Scientist: My starting nanobody is EVQLVESGGGLVQAGGSLRLFCAASGFTVSDYNMAWLRQAPGKRREWVALIFTNGFANYADSVKDRFTISRDNAKNTVSLQMNSLKPEDTAIYFCARARGFFFTLWGQGTQVTVSS
Its target, a nuclear transport factor 2 family protein from Nocardiopsaceae, is MTVEKEAGPRLDVDTLRHAVEDRDSEAMLSLFTEDAEYELINRNAPPGSPHALHGREEIGAAVRDVFSRDMTHELVSVVIEEDHAAYEELCTYPDGSRVLAIAMLDLTDGRIASCRTIEAWDE

Computed backbone of the complex, before any changes:
């Protein structure tokens, strides 16, 4: 006898939006697995040498740093699948400088196990 | 005014060590993420090491376990200890102030040359 199992949990988008837009570091970190991997690629950190953070402690240092800054964050769009997600975030500093980031996520039980972010800055 | 001045570069044989220094003026280094970047001949300027305001340090894979970034808040300086140097570490090294992971302020750089 075979019973089809219910689909697993998905990324909690309500928590993601709150974390991003209200700069809630603990809410953001709650979305990651304990041993999550994070990579960030930009013009000074190419794919062959990205900024890489290993585990929630290192990711926490970066998240708390970014969320302590006087800037606004907008979750522009989100695409959700069972094992994957992607989101687009626009950040704006008080001087009007912007950062646009696209994050690709691999999920385990609805939590982020790996995150690869590409960002571009105003010149 | 706001400026960063790097020093400590020079010629060193492979396997040797060198310590770079960065003096900041016009701002307090502990209020910002600070970093070292390098530019090898024919290559783009790439990050090497970053120290967050809370003191956590992060390194490019190519230098991990050989280089150490540190900050001296009393002297308002940042340093880079470079051990087990290799010819591929030859580059101009820049100290930088960061907004997150974005580097918009840096000095003139200091040349490091590693001979075989």
């Amino acid at each position: 006898m075979t019973v089809e199992k219910e689909a697993g949990p998905r990324l909690d988008v309500d928590t993601l939006r709150h974390a991003v837009e209200d700069r809630d570091s603990e809410a953001m970190l709650s979305l990651f697995t304990e041993d999550a991997e994070y990579e960030l690629i930009n013009r000074n950190a190419p794919p062959g040498s990205p900024h890489a953070l290993h585990g929630r402690e290192e990711i926490g240092a970066a998240v708390r740093d970014v969320f302590s800054r006087d800037m606004t964050h907008e979750l522009v769009s989100v695409v959700i699948e069972e094992d994957h997600a992607a989101y687009e975030e626009l950040c704006t500093y008080p001087d009007g400088s912007r950062v646009l980031a696209i994050a690709m996520l691999d999920l385990t039980d609805g939590r982020i196990a790996s995150c690869r972010t590409i960002e571009a800055w105003d010149e | 005014e706001v400026q960063l001045v790097e020093s400590g570069g020079g010629l060193v044989q492979a396997g040797g060590s060198l310590r770079l220094f960065c003096a900041a003026s016009g701002f307090t280094v502990s209020d910002y993420n600070m970093a070292w970047l390098r530019q090898a001949p024919g290559k783009r300027r790439e990050w090497v090491a970053l120290i967050f305001t809370n003191g956590f340090a992060n390194y490019a894979d190519s230098v991990k376990d050989r280089f150490t970034i540190s900050r001296d808040n009393a002297k308002n300086t940042v340093s880079l200890q470079m051990n087990s140097l290799k010819p591929e570490d030859t580059a101009i090294y820049f100290c930088a102030r960061a907004r997150g992971f974005f580097f918009t302020l840096w000095g003139q750089g200091t040349q490091v040359t590693v001979s075989s």
Numbering each chain sequentially, how does the binder sit?

Colleague: Its CDR3 covers target strand residues including Leu40, His51, Tyr93 and Trp121, CDR1 and CDR2 meet the helix bearing Asp65, and the framework holds the Asn44 loop. All structures and changes in binding here are computed, not measured.

Scientist: Binder Asn54 grazes target Ala61, and Gly100 grazes target Asp65, Arg69 and Tyr93. Could tryptophan in place of Asn54, with glutamate in place of Gly100, boost binding?

Colleague: No, predicted binding falls sharply, and no reliable pose emerges. Glutamate may be crowded or repelled by target Asp65, but either replacement could be responsible.

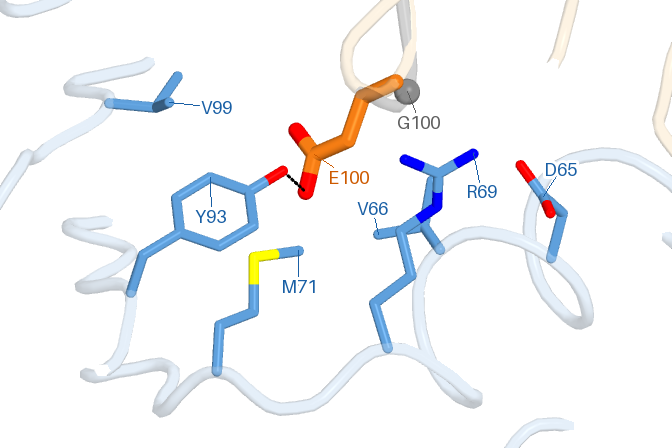
Glutamate in place of Gly100 near target Asp65 and Arg69, with the old residue gray, the new orange and target residues blue. Dashes in these pictures mark polar contacts in a single prediction; the text follows the consensus of the predictions, so the two can differ.

Scientist: Binder Phe52 rests on target Ala62 and Asp65. Would aspartate there, with leucine in place of Gly100, give me a better binder?

Colleague: No, a far worse one is predicted, with an uncertain placement. Aspartate would put like charges together, and leucine may not fit.

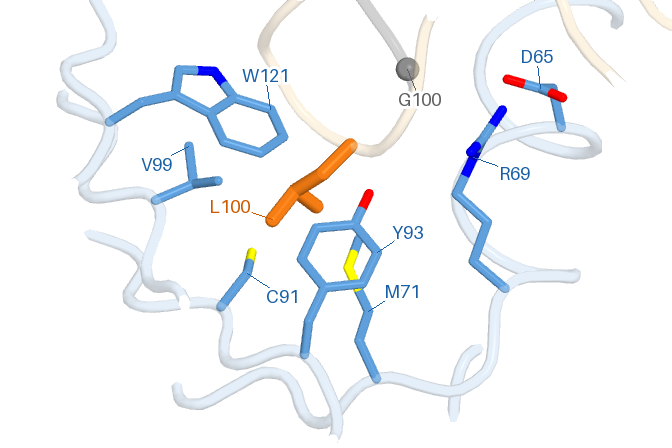
Leucine in place of Gly100, overlaid on the earlier pose, near target Asp65, Arg69 and Tyr93.

Scientist: Binder Asn58 hydrogen-bonds to the backbone of target Ala52. Is phenylalanine there expected to keep, gain or lose binding?

Colleague: It is expected to keep it. The ring lies against target Leu53 and Glu58, perhaps offsetting the lost bond. Asn58 stays.

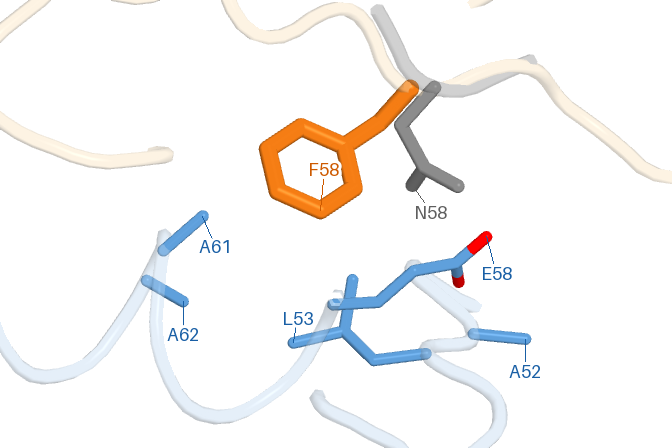
Phenylalanine in place of Asn58, near target Ala52, Leu53 and Glu58.

Scientist: Binder Phe103 leans on target Asn44. Does the candidate with asparagine there bind more tightly?

Colleague: No, less tightly in the prediction. Asparagine only brushes target Asn44 and Trp121, and binder Phe101 loses its backbone bond to target Asn42. A ring probably supports CDR3 better.

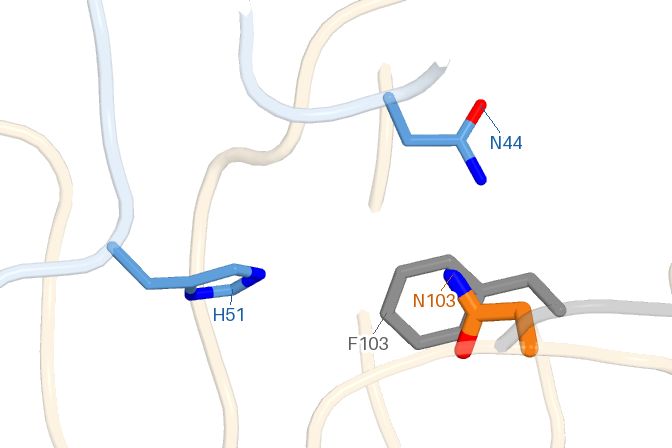
Asparagine in place of Phe103, near target Asn44 and His51.

Scientist: Binder Arg99 touches target Tyr93 and Trp121 and forms a salt bridge with Asp95. Could tyrosine in its place boost binding?

Colleague: Yes, it is predicted to, making this the best design so far. Tyrosine lies against target Arg69 and Tyr93, while the backbones of binder Asp31 and Gly100 gain bonds to target Arg69 and Asp65, respectively. That seating apparently outweighs the salt bridge.

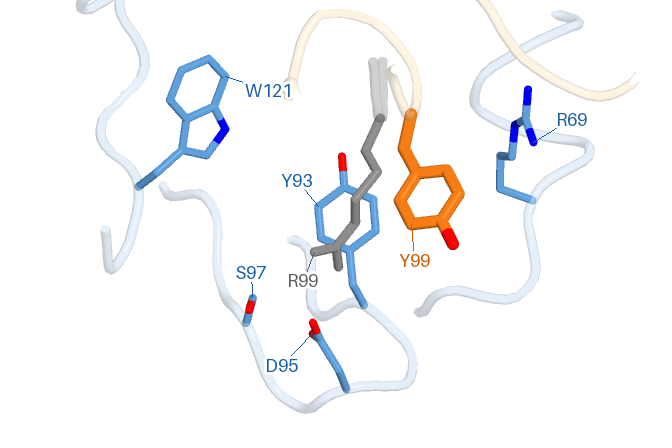
Tyrosine in place of Arg99, near target Arg69, Tyr93 and Asp95.

Scientist: Binder Thr53 skims target Asp65 and Arg69. Would tryptophan there give me a better binder?

Colleague: No, a much worse one is expected. It bonds to the backbone of target Ala61 and presses on Asp65, so the contacts alone don't explain the drop.

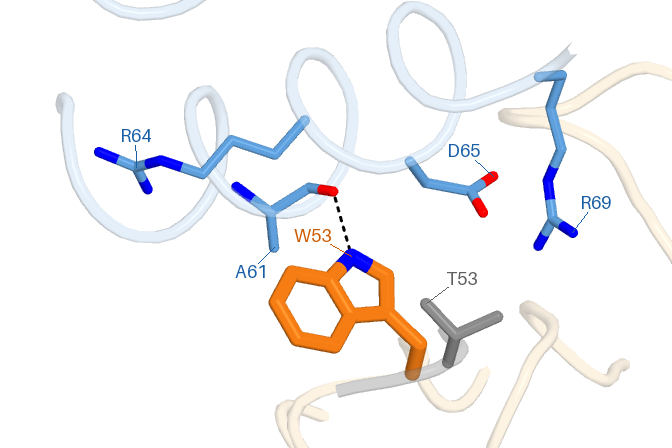
Tryptophan in place of Thr53, near target Ala61 and Asp65.

Scientist: Binder Phe101 contacts target Leu40, His51 and Ala62, and Phe102 contacts target Tyr93 and Trp121. What should I expect from tryptophan in place of Phe101 with arginine in place of Phe102?

Colleague: A predicted gain, so both carry forward. Tryptophan additionally reaches target Leu53, perhaps filling that largely nonpolar patch better. Arginine keeps both aromatic partners, as its flat, charged tip suits ring faces. Neither earns the credit alone.

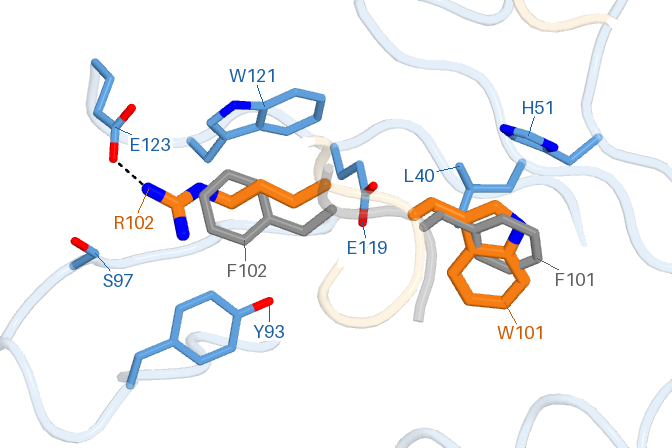
Tryptophan in place of Phe101 and arginine in place of Phe102, near target Leu40, His51, Tyr93 and Trp121.

Scientist: Binder Tyr99 now rests on target Tyr93, bonding to it through the backbone, and Gly100 skims target Asp65 and Val66. Does phenylalanine in place of Tyr99, with tyrosine in place of Gly100, bind more tightly?

Colleague: No, far less tightly by prediction, with no dependable pose. Crowding at position 100 is plausible, though the missing hydroxyl at 99 could also matter.

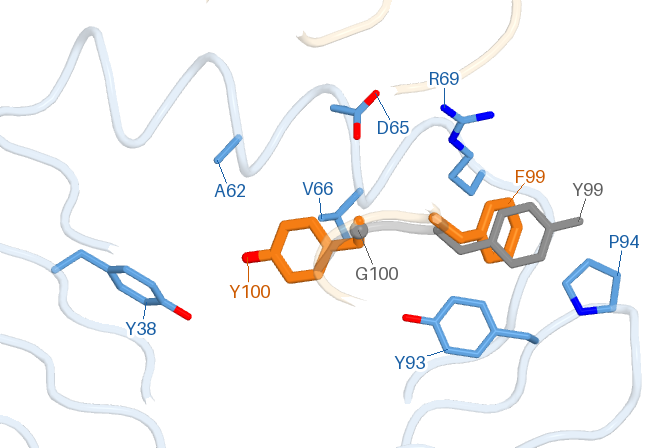
Phenylalanine in place of Tyr99 and tyrosine in place of Gly100, near target Asp65, Val66 and Tyr93.

Scientist: Binder Tyr99 holds target Tyr93, and Trp101 covers target Leu40, His51, Leu53 and Ala62. Could restoring arginine at 99 and phenylalanine at 101 boost binding?

Colleague: No, the pair is predicted to reduce binding greatly. Arginine lacks the backbone bond to target Tyr93, phenylalanine misses Leu53 and Ala62, and framework contacts loosen. Binder Arg102 also leaves target Tyr93, so it may depend on these neighbors.

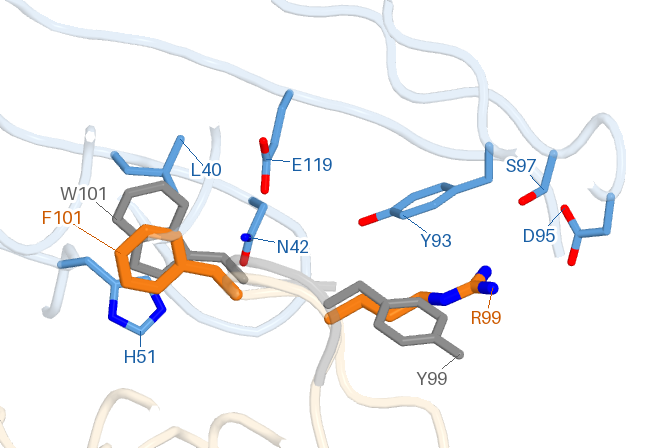
Arginine in place of Tyr99 and phenylalanine in place of Trp101, near target Leu40, His51 and Tyr93.

Scientist: Binder Tyr32 just reaches target Arg69, and Ala98 has no lasting target contact. Would phenylalanine in place of Tyr32 and glycine in place of Ala98 give me a better binder?

Colleague: Yes, a better one is predicted, and it becomes the best design so far. Neither position gains contacts, but binder Trp101 picks up target Tyr38 and a backbone bond to Asn42, while the hold on target Asn44 loosens. CDR3 may settle differently.

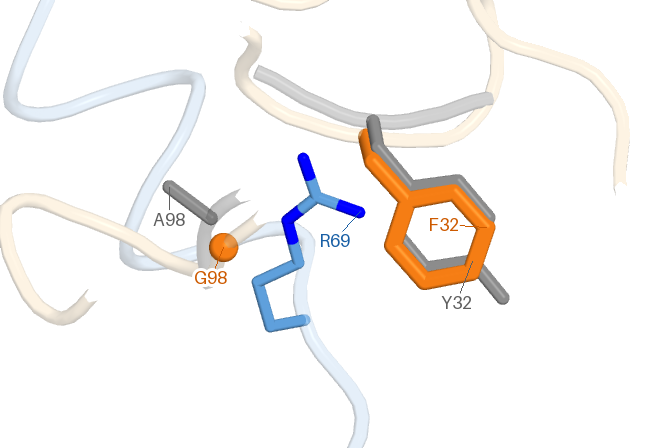
Phenylalanine in place of Tyr32 and glycine in place of Ala98, with target Arg69.

Scientist: Binder Asn54 now bonds to the backbone of target Ala61, and Phe103 only grazes target Asn44. How would glutamine in place of Asn54 with tyrosine in place of Phe103 fare?

Colleague: It is expected to lose binding. Glutamine keeps the bond and tyrosine settles against target Asn44, so the contacts leave the loss unexplained.

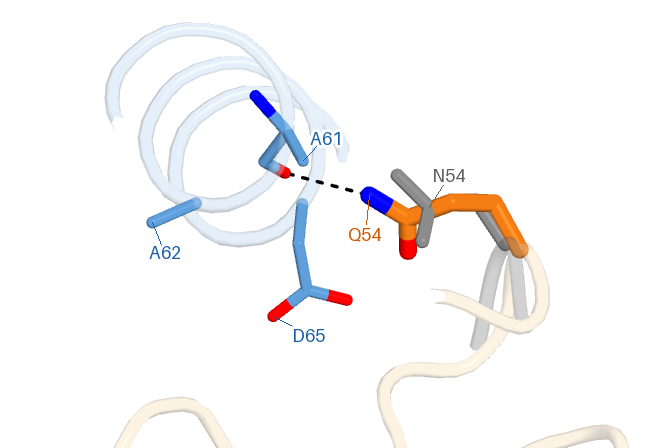
Glutamine in place of Asn54, near target Ala61, Ala62 and Asp65.

Scientist: Binder Phe32 brushes target Arg69, and Arg102 lies on target Tyr93 and Trp121. Does valine in place of Phe32, with asparagine in place of Arg102, bind more tightly?

Colleague: No, modelled binding is far weaker. Valine still brushes target Arg69, but asparagine keeps only Trp121, and binder Trp101 loses target Tyr38. Asparagine may be too short to span both rings, though valine could share the blame.

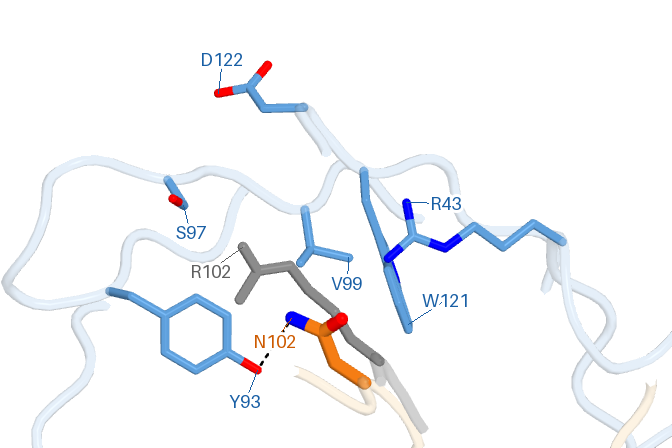
Asparagine in place of Arg102, near target Tyr93 and Trp121.

Scientist: Binder Asn33 hydrogen-bonds to target Asp65 and Arg69. Could isoleucine there, with tyrosine in place of Phe103 beside target Asn44, boost binding?

Colleague: Yes, computed binding improves, and both carry forward. Isoleucine rests on target Asp65 and tyrosine on Asn44. Binder Phe32 closes onto target Arg69, and binder Phe52 onto target Leu53 and Ala61. Closer packing may outweigh the lost hydrogen bonds. Since Tyr103 appears here too, Gln54 looks the likelier cause of that earlier loss.

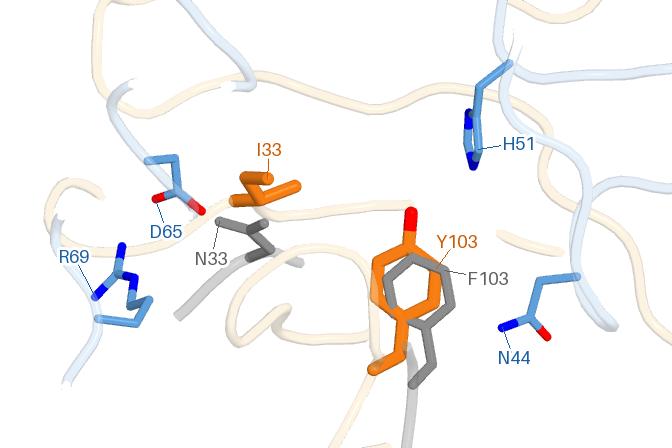
Isoleucine in place of Asn33 and tyrosine in place of Phe103, near target Asp65, Arg69 and Asn44.

Scientist: Binder Trp101 still covers target Leu40, His51, Leu53 and Ala62. Would serine there give me a better binder?

Colleague: No, a far worse one is predicted. The pose shifts: serine meets target Val99, Glu119 and Trp121, while binder Tyr99 leaves target Arg69 for Leu40 and His51. The large ring probably anchors the whole arrangement.

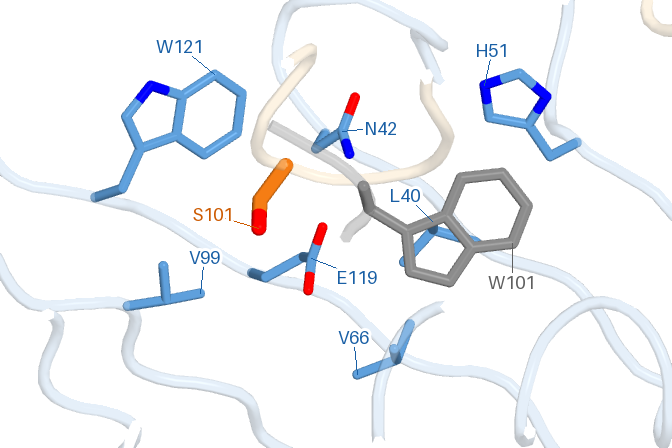
Serine in place of Trp101, near target Leu40, His51, Val99 and Glu119.

Scientist: Binder Tyr99 now nestles among target Arg69, Met71, Tyr93 and Pro94, bonding to the backbone of Asp70. Is arginine there, alone, expected to keep, gain or lose binding?

Colleague: It is expected to lose a great deal. It retains target Tyr93 and regains the Asp95 salt bridge but gives up the other partners. This site seems to reward tyrosine's shape and hydroxyl over charge.

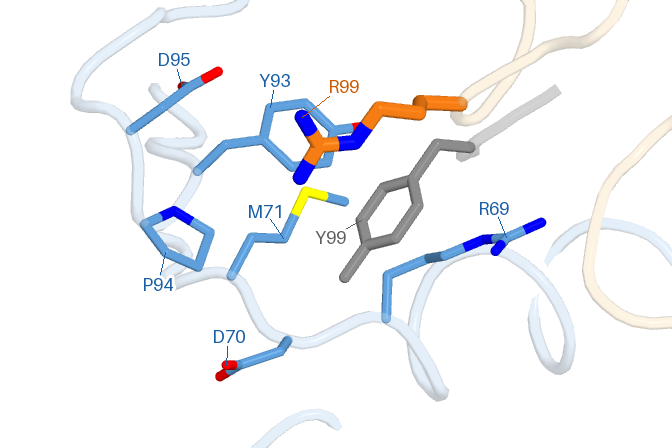
Arginine in place of Tyr99, near target Arg69, Asp70, Tyr93 and Asp95.

Scientist: Binder Gly100 skims target Asp65, Val66, Arg69 and Tyr93, while Trp101 occupies the Leu40 patch. Does tryptophan in place of Gly100, with tyrosine in place of Trp101, bind more tightly?

Colleague: No, much less tightly in the prediction. The new tryptophan takes over the patch, tyrosine moves to target Val66, Val99 and Glu119, and binder Tyr99 loses its bond to target Asp70. Filling the patch from position 100 probably distorts CDR3.

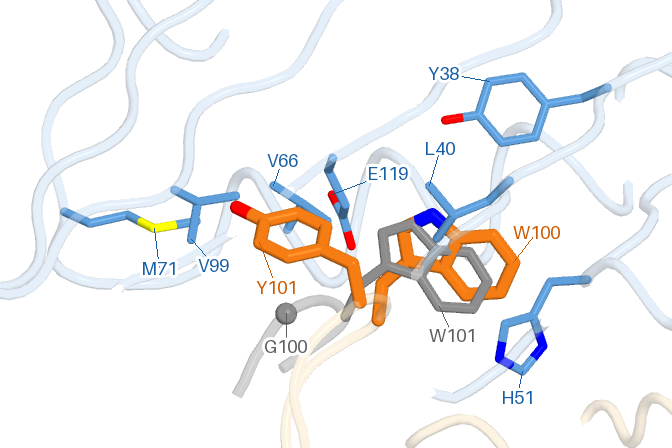
Tryptophan in place of Gly100 and tyrosine in place of Trp101, near target Leu40, His51, Val66 and Glu119.

Scientist: Which design is best overall?

Colleague: The one carrying Phe32, Ile33, Gly98, Tyr99, Trp101, Arg102 and Tyr103. It has a confidently modelled interface and is predicted to bind far better than the start: EVQLVESGGGLVQAGGSLRLFCAASGFTVSDFIMAWLRQAPGKRREWVALIFTNGFANYADSVKDRFTISRDNAKNTVSLQMNSLKPEDTAIYFCARGYGWRYTLWGQGTQVTVSS

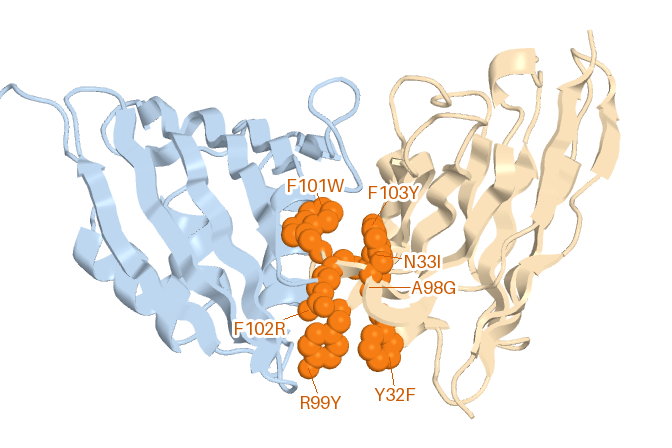
The final complex, with the target pale blue, the binder pale orange and changed side chains as orange spheres.

Scientist: What does this target want from a binder?

Colleague: The predictions favor an aromatic-rich CDR3: tyrosine at 99 between target Arg69 and Tyr93, tryptophan at 101 on the Leu40 patch, and a ring at 103 against target Asn44. Binder Arg102 spans target Tyr93 and Trp121, finally adding a hydrogen bond to Ser97 and a salt bridge to Glu123. Nonpolar binder residues at 32, 33 and 52 line the target's helix and Arg69, while framework Trp47 holds the Asn44 loop.

They disfavor arginine at 99, small side chains at 101 or 103, and tryptophan at 53. Shortening 102, lengthening 54 and replacing Gly100 also look risky, though those changes only ever come paired with another.